The target was a four helix bundle protein from Weeksellaceae.

Target sequence: MNKIKINLDKSNLNAIVYILMNFEIPVEASNFAFKALLSICEDVCIKLEKKAITERKNTKNFNISLKYFEAFALENVLRLFLDQNNEEHYILNSARLVANQINAKL

Starting nanobody, numbered sequentially along the chain: QVQLVETGGGLVQTGGSLRLSCKASGRTSSINSIGWFRQAPGKERDFVAKIKWVTGTTTYADSVKGRFTISRDNASNMVYLLMNNLKPEDTAVYYCAAAKRLAYDSNGPENFAYWGQGTQVTVSS

The two are predicted to dock like this:
């Protein structure tokens, strides 16, 4: 029952929430295992949205603790987003930051 | 939970126009996109148009491109379908539908989690 901690600021968190709200999953990625990950990631989306409200005025970095499967699901969705988008800008950098932190701790 | 209520249906002559409205309420923060489907008697629900909730990006079925316009008003949680140059084959029950976050890039009805009750549009010759 290990928790995965990710460290980020409010701007990074807002970028992740934006991705989760707007990214459409490619139909080619659909299978039973990935549907299960999406179901887990829906709960993660709620947690992140609530955290973004709580931290909306915070100028410092903070931690978010995720259950192992929550972190796994989030990384998979972010990696899929990054596969579809290869531009250099803040939203993509925030996705890389979070995905790389998760990957290092799985 | 998201509730969707359609208004604006009715009887119109060929070549006429109607504007459908969809009011979204409840947990609207969970919506990825809102769209319109239509179902003629004896047929399946067909995709008409959708609009991304945050970005405003629009997608249309080929059969309605250039005639129908989908738009949104985020302040009022309203989505509109302006239907111009209506034809008898546009006669159907029109449904507002919403895809929740993490939806697929599909326009099939299975990709939409929330549905309104529908509003009848009848185009007479």

All structures, and all judgments of whether binding rose, fell or held, were computed rather than measured.

The first design was Val54Ile/Arg101Pro/Asp105Ile. In CDR2, Val54 had rested against the target's Asn22. In CDR3, Arg101 had lain along target Met21 and Cys45 and formed a salt bridge with Glu49, while Asp105 had touched Pro26 and hydrogen-bonded to the backbone of Ile25 and Val27 in a target loop. The mutations rendered the binder neither more nor less potent in the prediction, so the starting sequence remained the parent. Ile54 kept Asn22, Pro101 kept only Met21, and Ile105 lay against Glu24 and Ile25 with the Ile25 backbone bond intact. Removing a negative charge near the target's Glu28 may have offset the lost salt bridges, which included binder Lys52's to Glu24.

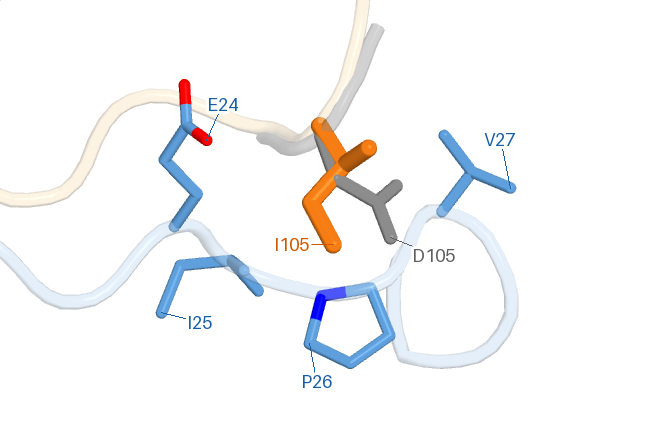
Asp105Ile beside target Glu24, Ile25, Pro26 and Val27, with the old side chain gray, the new one orange and target residues blue. Each close-up shows one of several predicted models, with close polar atoms joined by dashes; the text counts only contacts that most of the models share.

Arg101Glu/Ala103Met/Tyr104Pro/Asp105Glu changed the same arginine and aspartate along with Ala103, which had shared a backbone hydrogen bond with target Ile25, and Tyr104, which had nestled among Ile25, Val27, Ser30 and Leu38. These CDR3 mutations were predicted to disfavor binding. No reliable complex emerged. Glutamate at 101 would have faced the target's acidic Glu49, and proline could hardly have replaced the tyrosine ring.

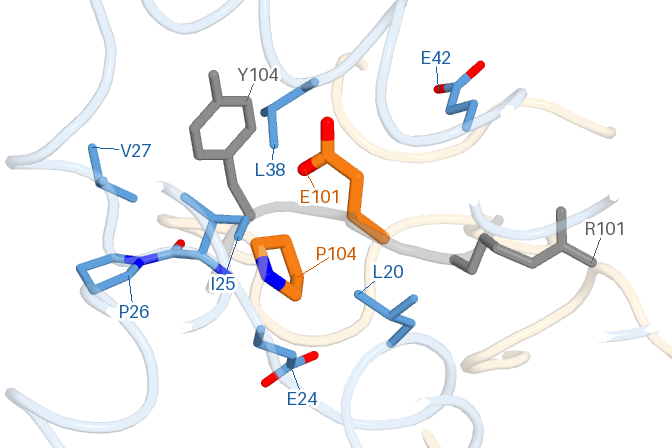
Tyr104Pro and Arg101Glu, laid onto the parent's pose, near target Ile25, Val27, Leu38 and Glu42.

Next came Asn32Gly/Lys52Arg/Tyr104Gly/Asp105Gly. Asn32, in CDR1, had hydrogen-bonded to the backbone of target Met21, and Lys52 had bonded to the Asn22 backbone and paired with Glu24. Tyr104 and Asp105 had held the target loop. The computed verdict was reduced binding, with no dependable placement of the nanobody. The glycines probably stripped away contact surface and loosened CDR3.

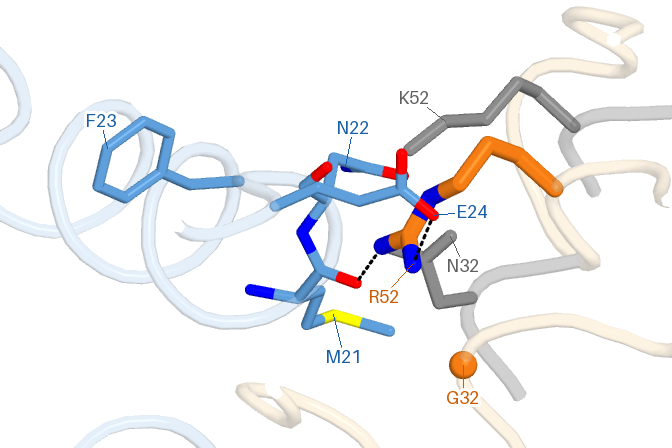
Lys52Arg and Asn32Gly beside target Met21, Asn22, Phe23 and Glu24.

In Thr55Asp/Lys100Arg/Asp105Ile, the loop-binding aspartate changed together with Thr55, which had grazed target Tyr18 and Asn22, and Lys100, which had formed a salt bridge with Glu42. Modelling placed the design below the parent sequence. Its pose was uncertain, and the three effects could not be separated.

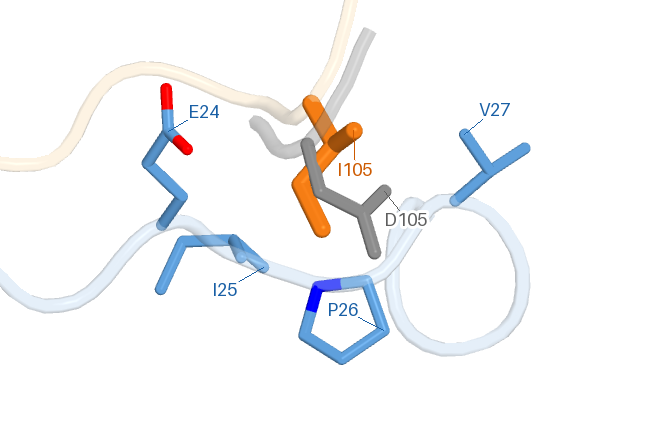
Asp105Ile near target Glu24, Ile25, Pro26 and Val27.

Asp105Ile was then made alone, removing the carboxylate that had sat by the backbone of target Val27. It rendered the binder less potent in the prediction. No trustworthy pose was found. In this background, the aspartate's hydrogen bond was apparently worth more than relief from the repulsion with target Glu28.

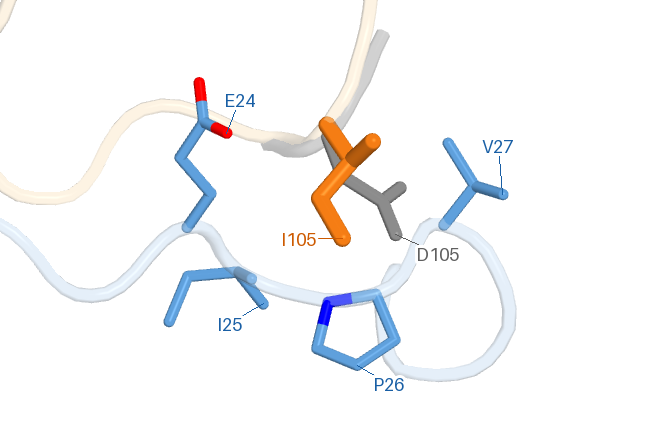
The single mutation Asp105Ile beside the target loop from Glu24 to Val27.

Asn32Leu/Arg101Phe/Ala103Ile/Asp105Ile put hydrophobic side chains where the binder had bonded to target Met21, Glu49, Ile25 and Val27, respectively. Together they were expected to disfavor binding. The complex was poorly defined. The design had given up several polar interactions at once and included a mutation already unfavorable alone.

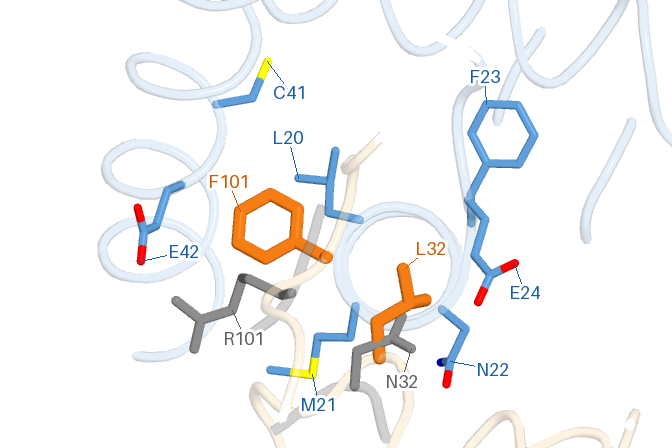
Arg101Phe and Asn32Leu near target Leu20, Met21, Asn22, Glu24 and Glu42.

Ala103Val enlarged only the residue whose backbone had paired with target Ile25. The predicted verdict was reduced binding, and the nanobody found no settled position. A backbone hydrogen bond requires close approach of the two chains, which a branched side chain plausibly obstructed.

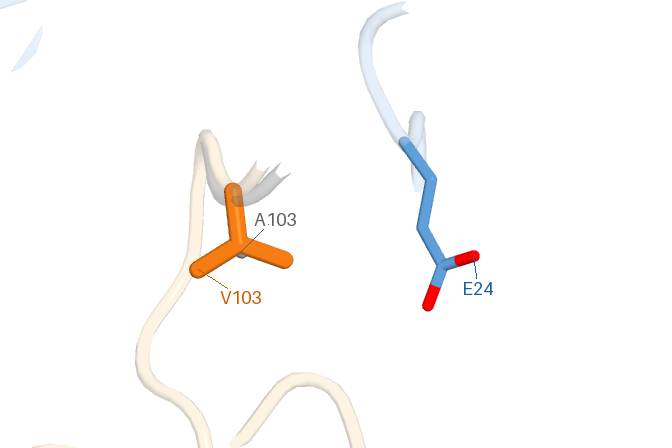
Ala103Val beside target Glu24.

Val54Ala/Thr55Lys/Tyr104His/Ser106Ile altered the CDR2 pair by target Asn22, the tyrosine between Ile25 and Leu38, and a serine that had brushed Val27. The computation placed it below the parent sequence, without a credible pose. Histidine, being smaller and more polar, may have suited the tyrosine's largely hydrophobic site poorly, though it was not tested alone.

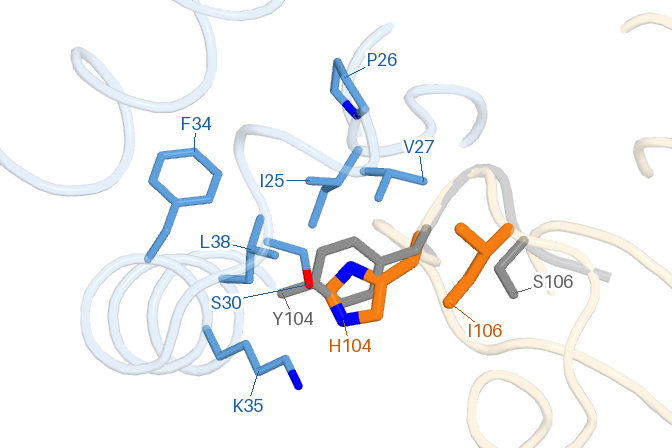
Tyr104His and Ser106Ile among target Ile25, Val27, Ser30, Lys35 and Leu38.

Val54His/Lys100Asn/Leu102Met/Ala103Leu changed the residues contacting target Asn22, Glu42 and Ile25, plus Leu102, which had been seated against Leu20, Cys41 and Cys45. The mutations were predicted to render the binder less potent. The binding mode was unresolved. Loss of the positive charge facing Glu42 and added bulk at 103 were both plausible causes.

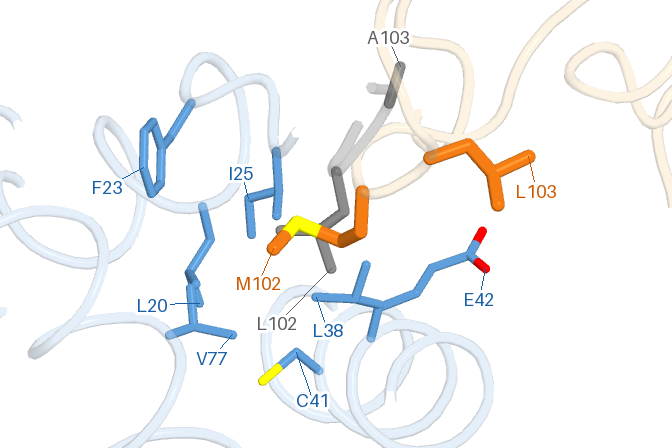
Leu102Met and Ala103Leu near target Leu20, Ile25, Leu38 and Cys41.

Lys100Arg/Arg101Pro/Ser106Asn replaced the CDR3 residues that had formed salt bridges with target Glu42 and Glu49, and the serine at the edge of Val27. These mutations favored binding in the model, and the design became the parent sequence. Arg100 only skimmed Glu42, Pro101 lay against Met21, and Asn106 stayed in light contact with Val27. Binder Leu102 traded Cys45 for Leu38, and Tyr104 lost Val27. The contacts did not explain the gain, although proline may have stiffened CDR3 in a useful shape.

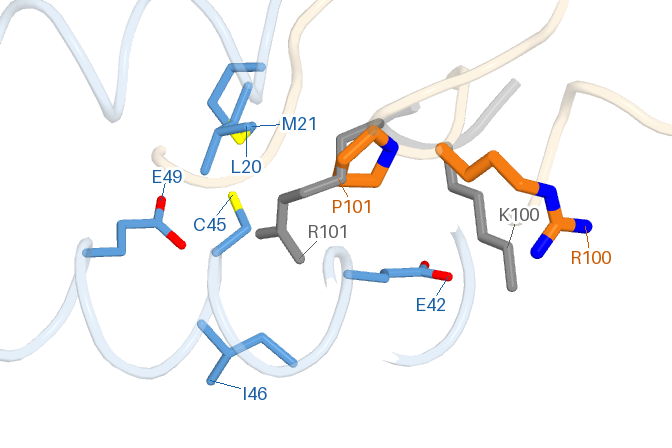
Arg101Pro and Lys100Arg near target Met21, Glu42, Cys45 and Glu49.

Asp105Trp was made on the new parent, where the aspartate still contacted target Ile25, Pro26 and Val27. The computed verdict was greatly reduced binding. No convincing complex formed. The indole could not have reproduced the carboxylate's hydrogen bond and was probably too large to lie so close to the loop.

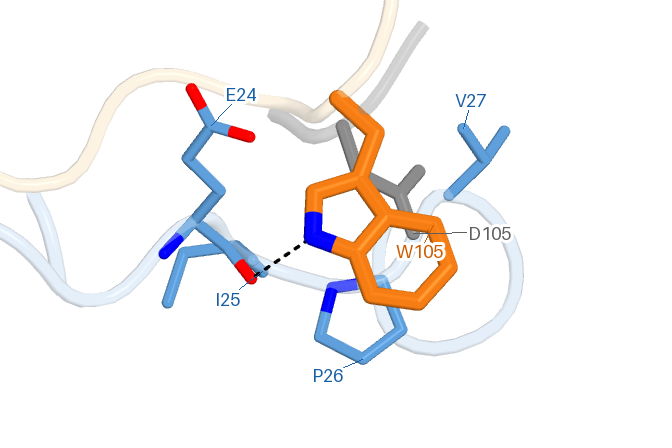
Asp105Trp against target Glu24, Ile25, Pro26 and Val27.

Thr55Asp added a charge to CDR2, where the threonine had just reached target Tyr18. Modelling placed it level with the parent sequence, which was retained. Asp55 made no persistent contact, though binder Ser29 gained a hydrogen bond to target Glu49. Position 55 seemed to contribute little in this setting.

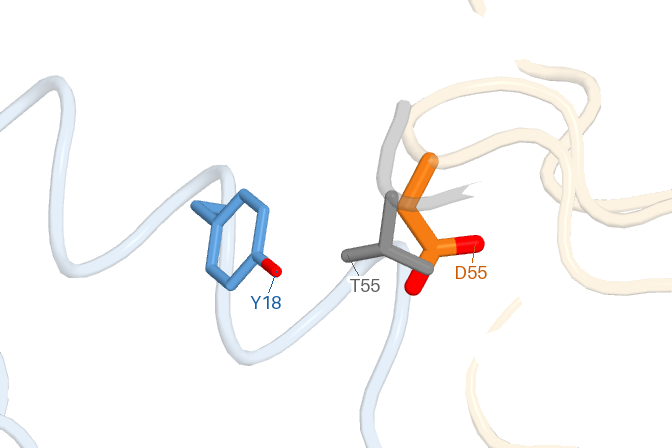
Thr55Asp near target Tyr18.

In Ser29Pro/Lys50Leu/Ala103Pro, the binder's Ser29 had lightly touched target Met21 and Glu49, Lys50 had formed a salt bridge with Glu24, and Ala103 had bonded to the Ile25 backbone. The combination rendered the binder far less potent in the prediction, leaving no reliable pose. Leucine could not pair with Glu24, and proline at 103, with its constrained backbone and no amide hydrogen, may have broken the pairing with Ile25.

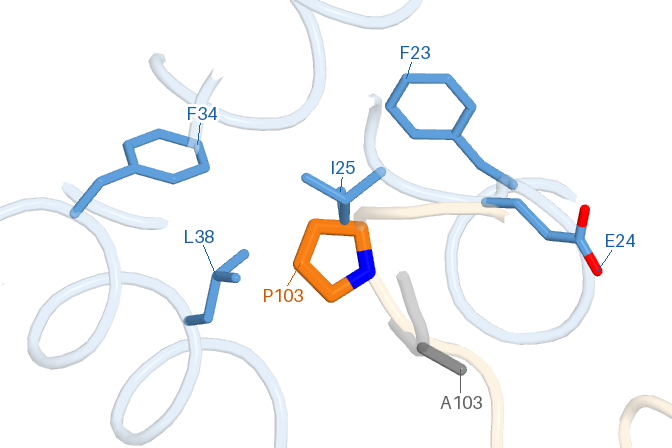
Ala103Pro, laid onto the parent's pose, near target Phe23, Glu24, Ile25 and Leu38.

Ile31Arg/Pro101Val/Tyr104Trp changed two neighbors of target Met21, the peripheral Ile31 and the closer Pro101, along with the tyrosine lying against Ile25, Ser30 and Leu38. The mutations were predicted to disfavor binding strongly. The nanobody could not be placed with any certainty. Tryptophan may have overfilled the tyrosine's site, or valine may have relaxed CDR3.

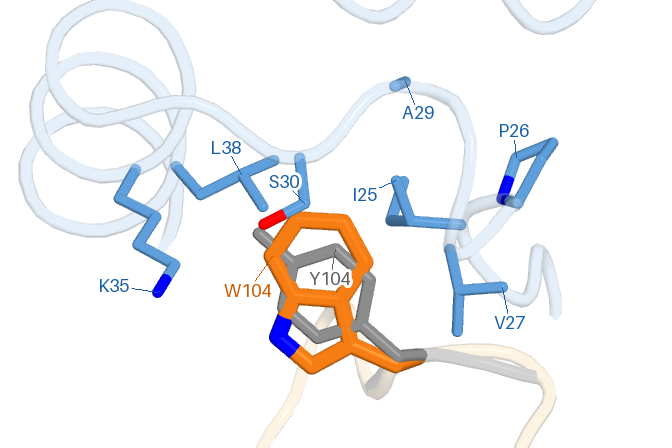
Tyr104Trp among target Ile25, Val27, Ser30, Lys35 and Leu38.

Asn32Leu, now alone, replaced the CDR1 asparagine that had touched target Met21 and bonded to its backbone. The predicted verdict was improved binding, and this became the parent sequence. Leu32 settled against Asn22 and Glu24. Binder Asp105 also gained contact with Glu24, while Leu102 lost Leu38. Nonpolar packing where the target helix gave way to the loop apparently outweighed the lost hydrogen bond, a benefit unseen when leucine had arrived with three other mutations.

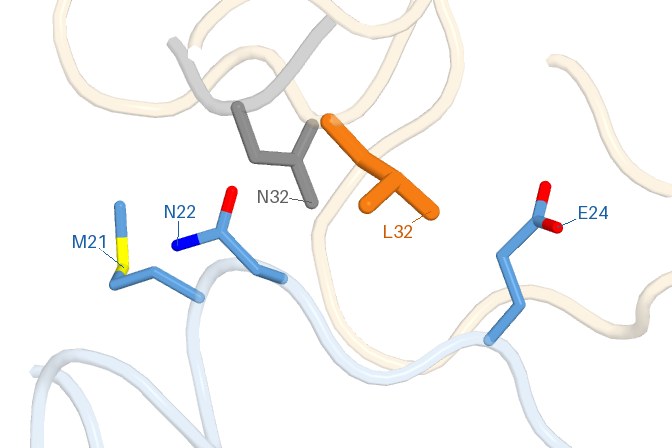
Asn32Leu beside target Met21, Asn22 and Glu24.

Thr55Asp was tried again with Leu32 present, the threonine still only grazing target Tyr18. The computation placed it below the parent sequence. Asp55 again found no lasting partner. Binder Val54 shifted from target Asn22 to Tyr18, and Leu102 regained Leu38. Losing the Asn22 contact with nothing to replace it may have been the cost.

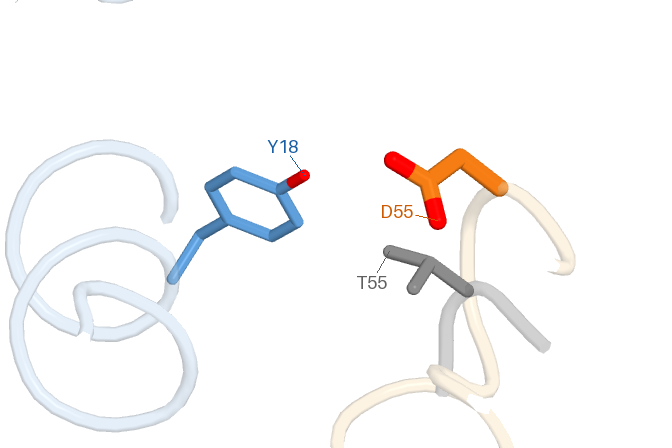
Thr55Asp, in the Leu32 background, near target Tyr18.

Val54Ile/Thr55Asp/Gly56Arg/Asp105Ile followed. Val54 had contacted target Asn22, Thr55 had brushed Tyr18, and Gly56 had made no steady contact. Asp105 had lain along Glu24 to Pro26 and bonded to the Ile25 and Val27 backbone, still close to Glu28. The mutations were predicted to render the binder more potent, and all four were carried into the parent sequence.

Ile54 now covered target Tyr18 and Met21, Asp55 hydrogen-bonded to Asn22, and Arg56 had no regular partner. Ile105 lay against Glu24 and Ile25 and kept the Ile25 backbone bond. Binder Lys52 gained contact with Asn22 and a salt bridge to Glu24, Tyr104 reached Pro26, and Pro101 left Met21. CDR2 seemed to have reseated as a unit, with Asp55 taking over Asn22. No single mutation could be credited, and both Thr55Asp and Asp105Ile had been unfavorable alone in earlier backgrounds.

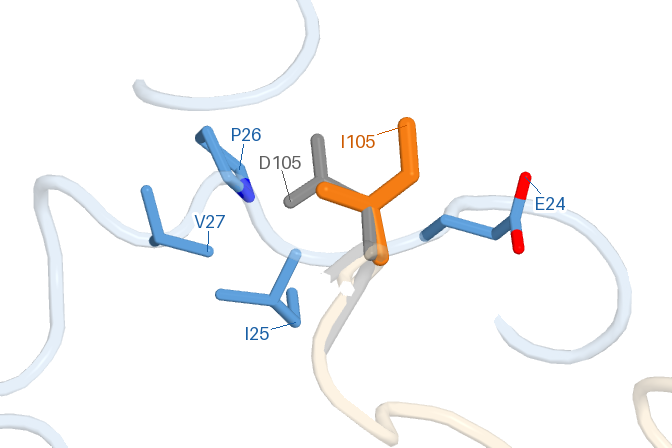
Asp105Ile alongside target Glu24, Ile25, Pro26 and Val27.

Ala103Phe placed an aromatic ring on the residue that still shared a backbone bond with target Ile25. This CDR3 mutation was expected to disfavor binding strongly. No dependable pose remained. As with valine, the likeliest reading was that the site had little room beyond a methyl group.

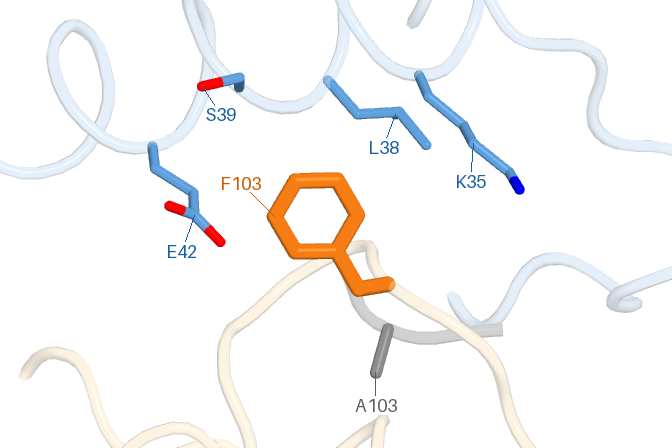
Ala103Phe near target Lys35, Leu38, Ser39 and Glu42.

In Leu32Gln/Asp55Glu/Leu102Phe, Leu32 had rested on target Asn22 and Glu24, Asp55 had bonded to Asn22, and Leu102 had fitted among Leu20, Ile25 and Cys41. The computed verdict was greatly reduced binding, with the complex left undefined. Glutamine may have weakened the packing, glutamate overshot Asn22, or phenylalanine crowded the leucine's site.

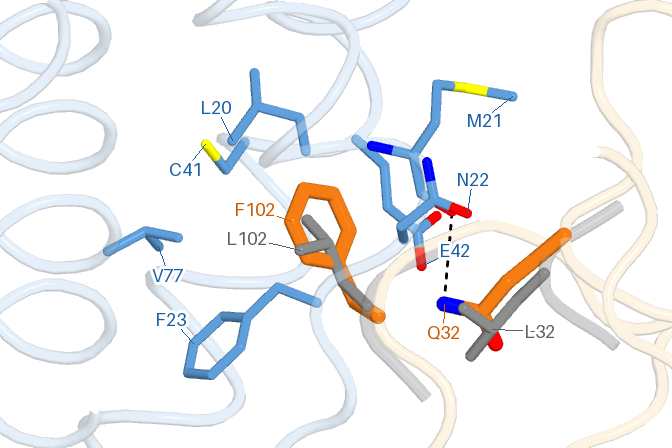
Leu102Phe and Leu32Gln near target Leu20, Met21, Asn22 and Cys41.

The best design overall carried Asn32Leu/Val54Ile/Thr55Asp/Gly56Arg/Lys100Arg/Arg101Pro/Asp105Ile/Ser106Asn. It was predicted to bind far better than the starting nanobody, with a confidently modelled interface.

Final sequence: QVQLVETGGGLVQTGGSLRLSCKASGRTSSILSIGWFRQAPGKERDFVAKIKWIDRTTTYADSVKGRFTISRDNASNMVYLLMNNLKPEDTAVYYCAAARPLAYINNGPENFAYWGQGTQVTVSS

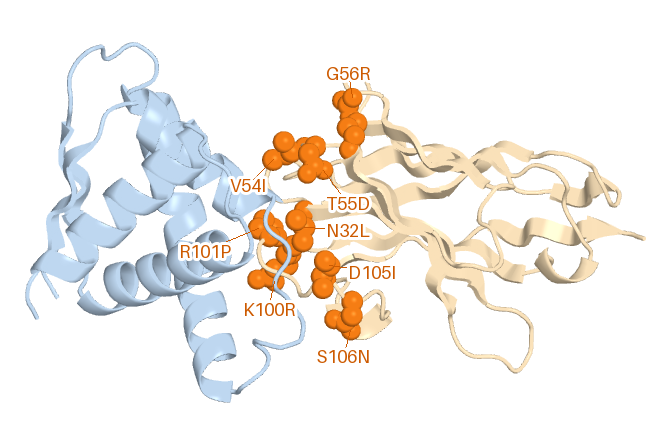
The whole final complex, with the target pale blue, the binder pale orange and side chains that differ from the start as orange spheres.

The predictions favored a binder whose CDR3 ran closely along the target loop, with positions 103 and 105 hydrogen-bonded to the backbone of Ile25. They favored alanine at 103, leucine at 102 against target Leu20, Ile25 and Cys41, and tyrosine at 104 between the loop and the helical Lys35 and Leu38. Every design that replaced any of these three fared worse, although only 103 was tested alone.

Around this core, the models favored positive side chains facing the target's acids, with Lys50 and Lys52 at Glu24 and Arg100 at Glu42, while the salt bridge to Glu49 was dispensable. Leucine at 32 suited the surface of target Asn22 and Glu24. Proline at 101, and Ile54 and Asp55 against the target helix bearing Tyr18, Met21 and Asn22, were favored as parts of combinations, as was isoleucine in place of aspartate at 105. The predictions argued against added bulk at 103, tryptophan at 105, and introducing Asp55 or Ile105 without accompanying mutations.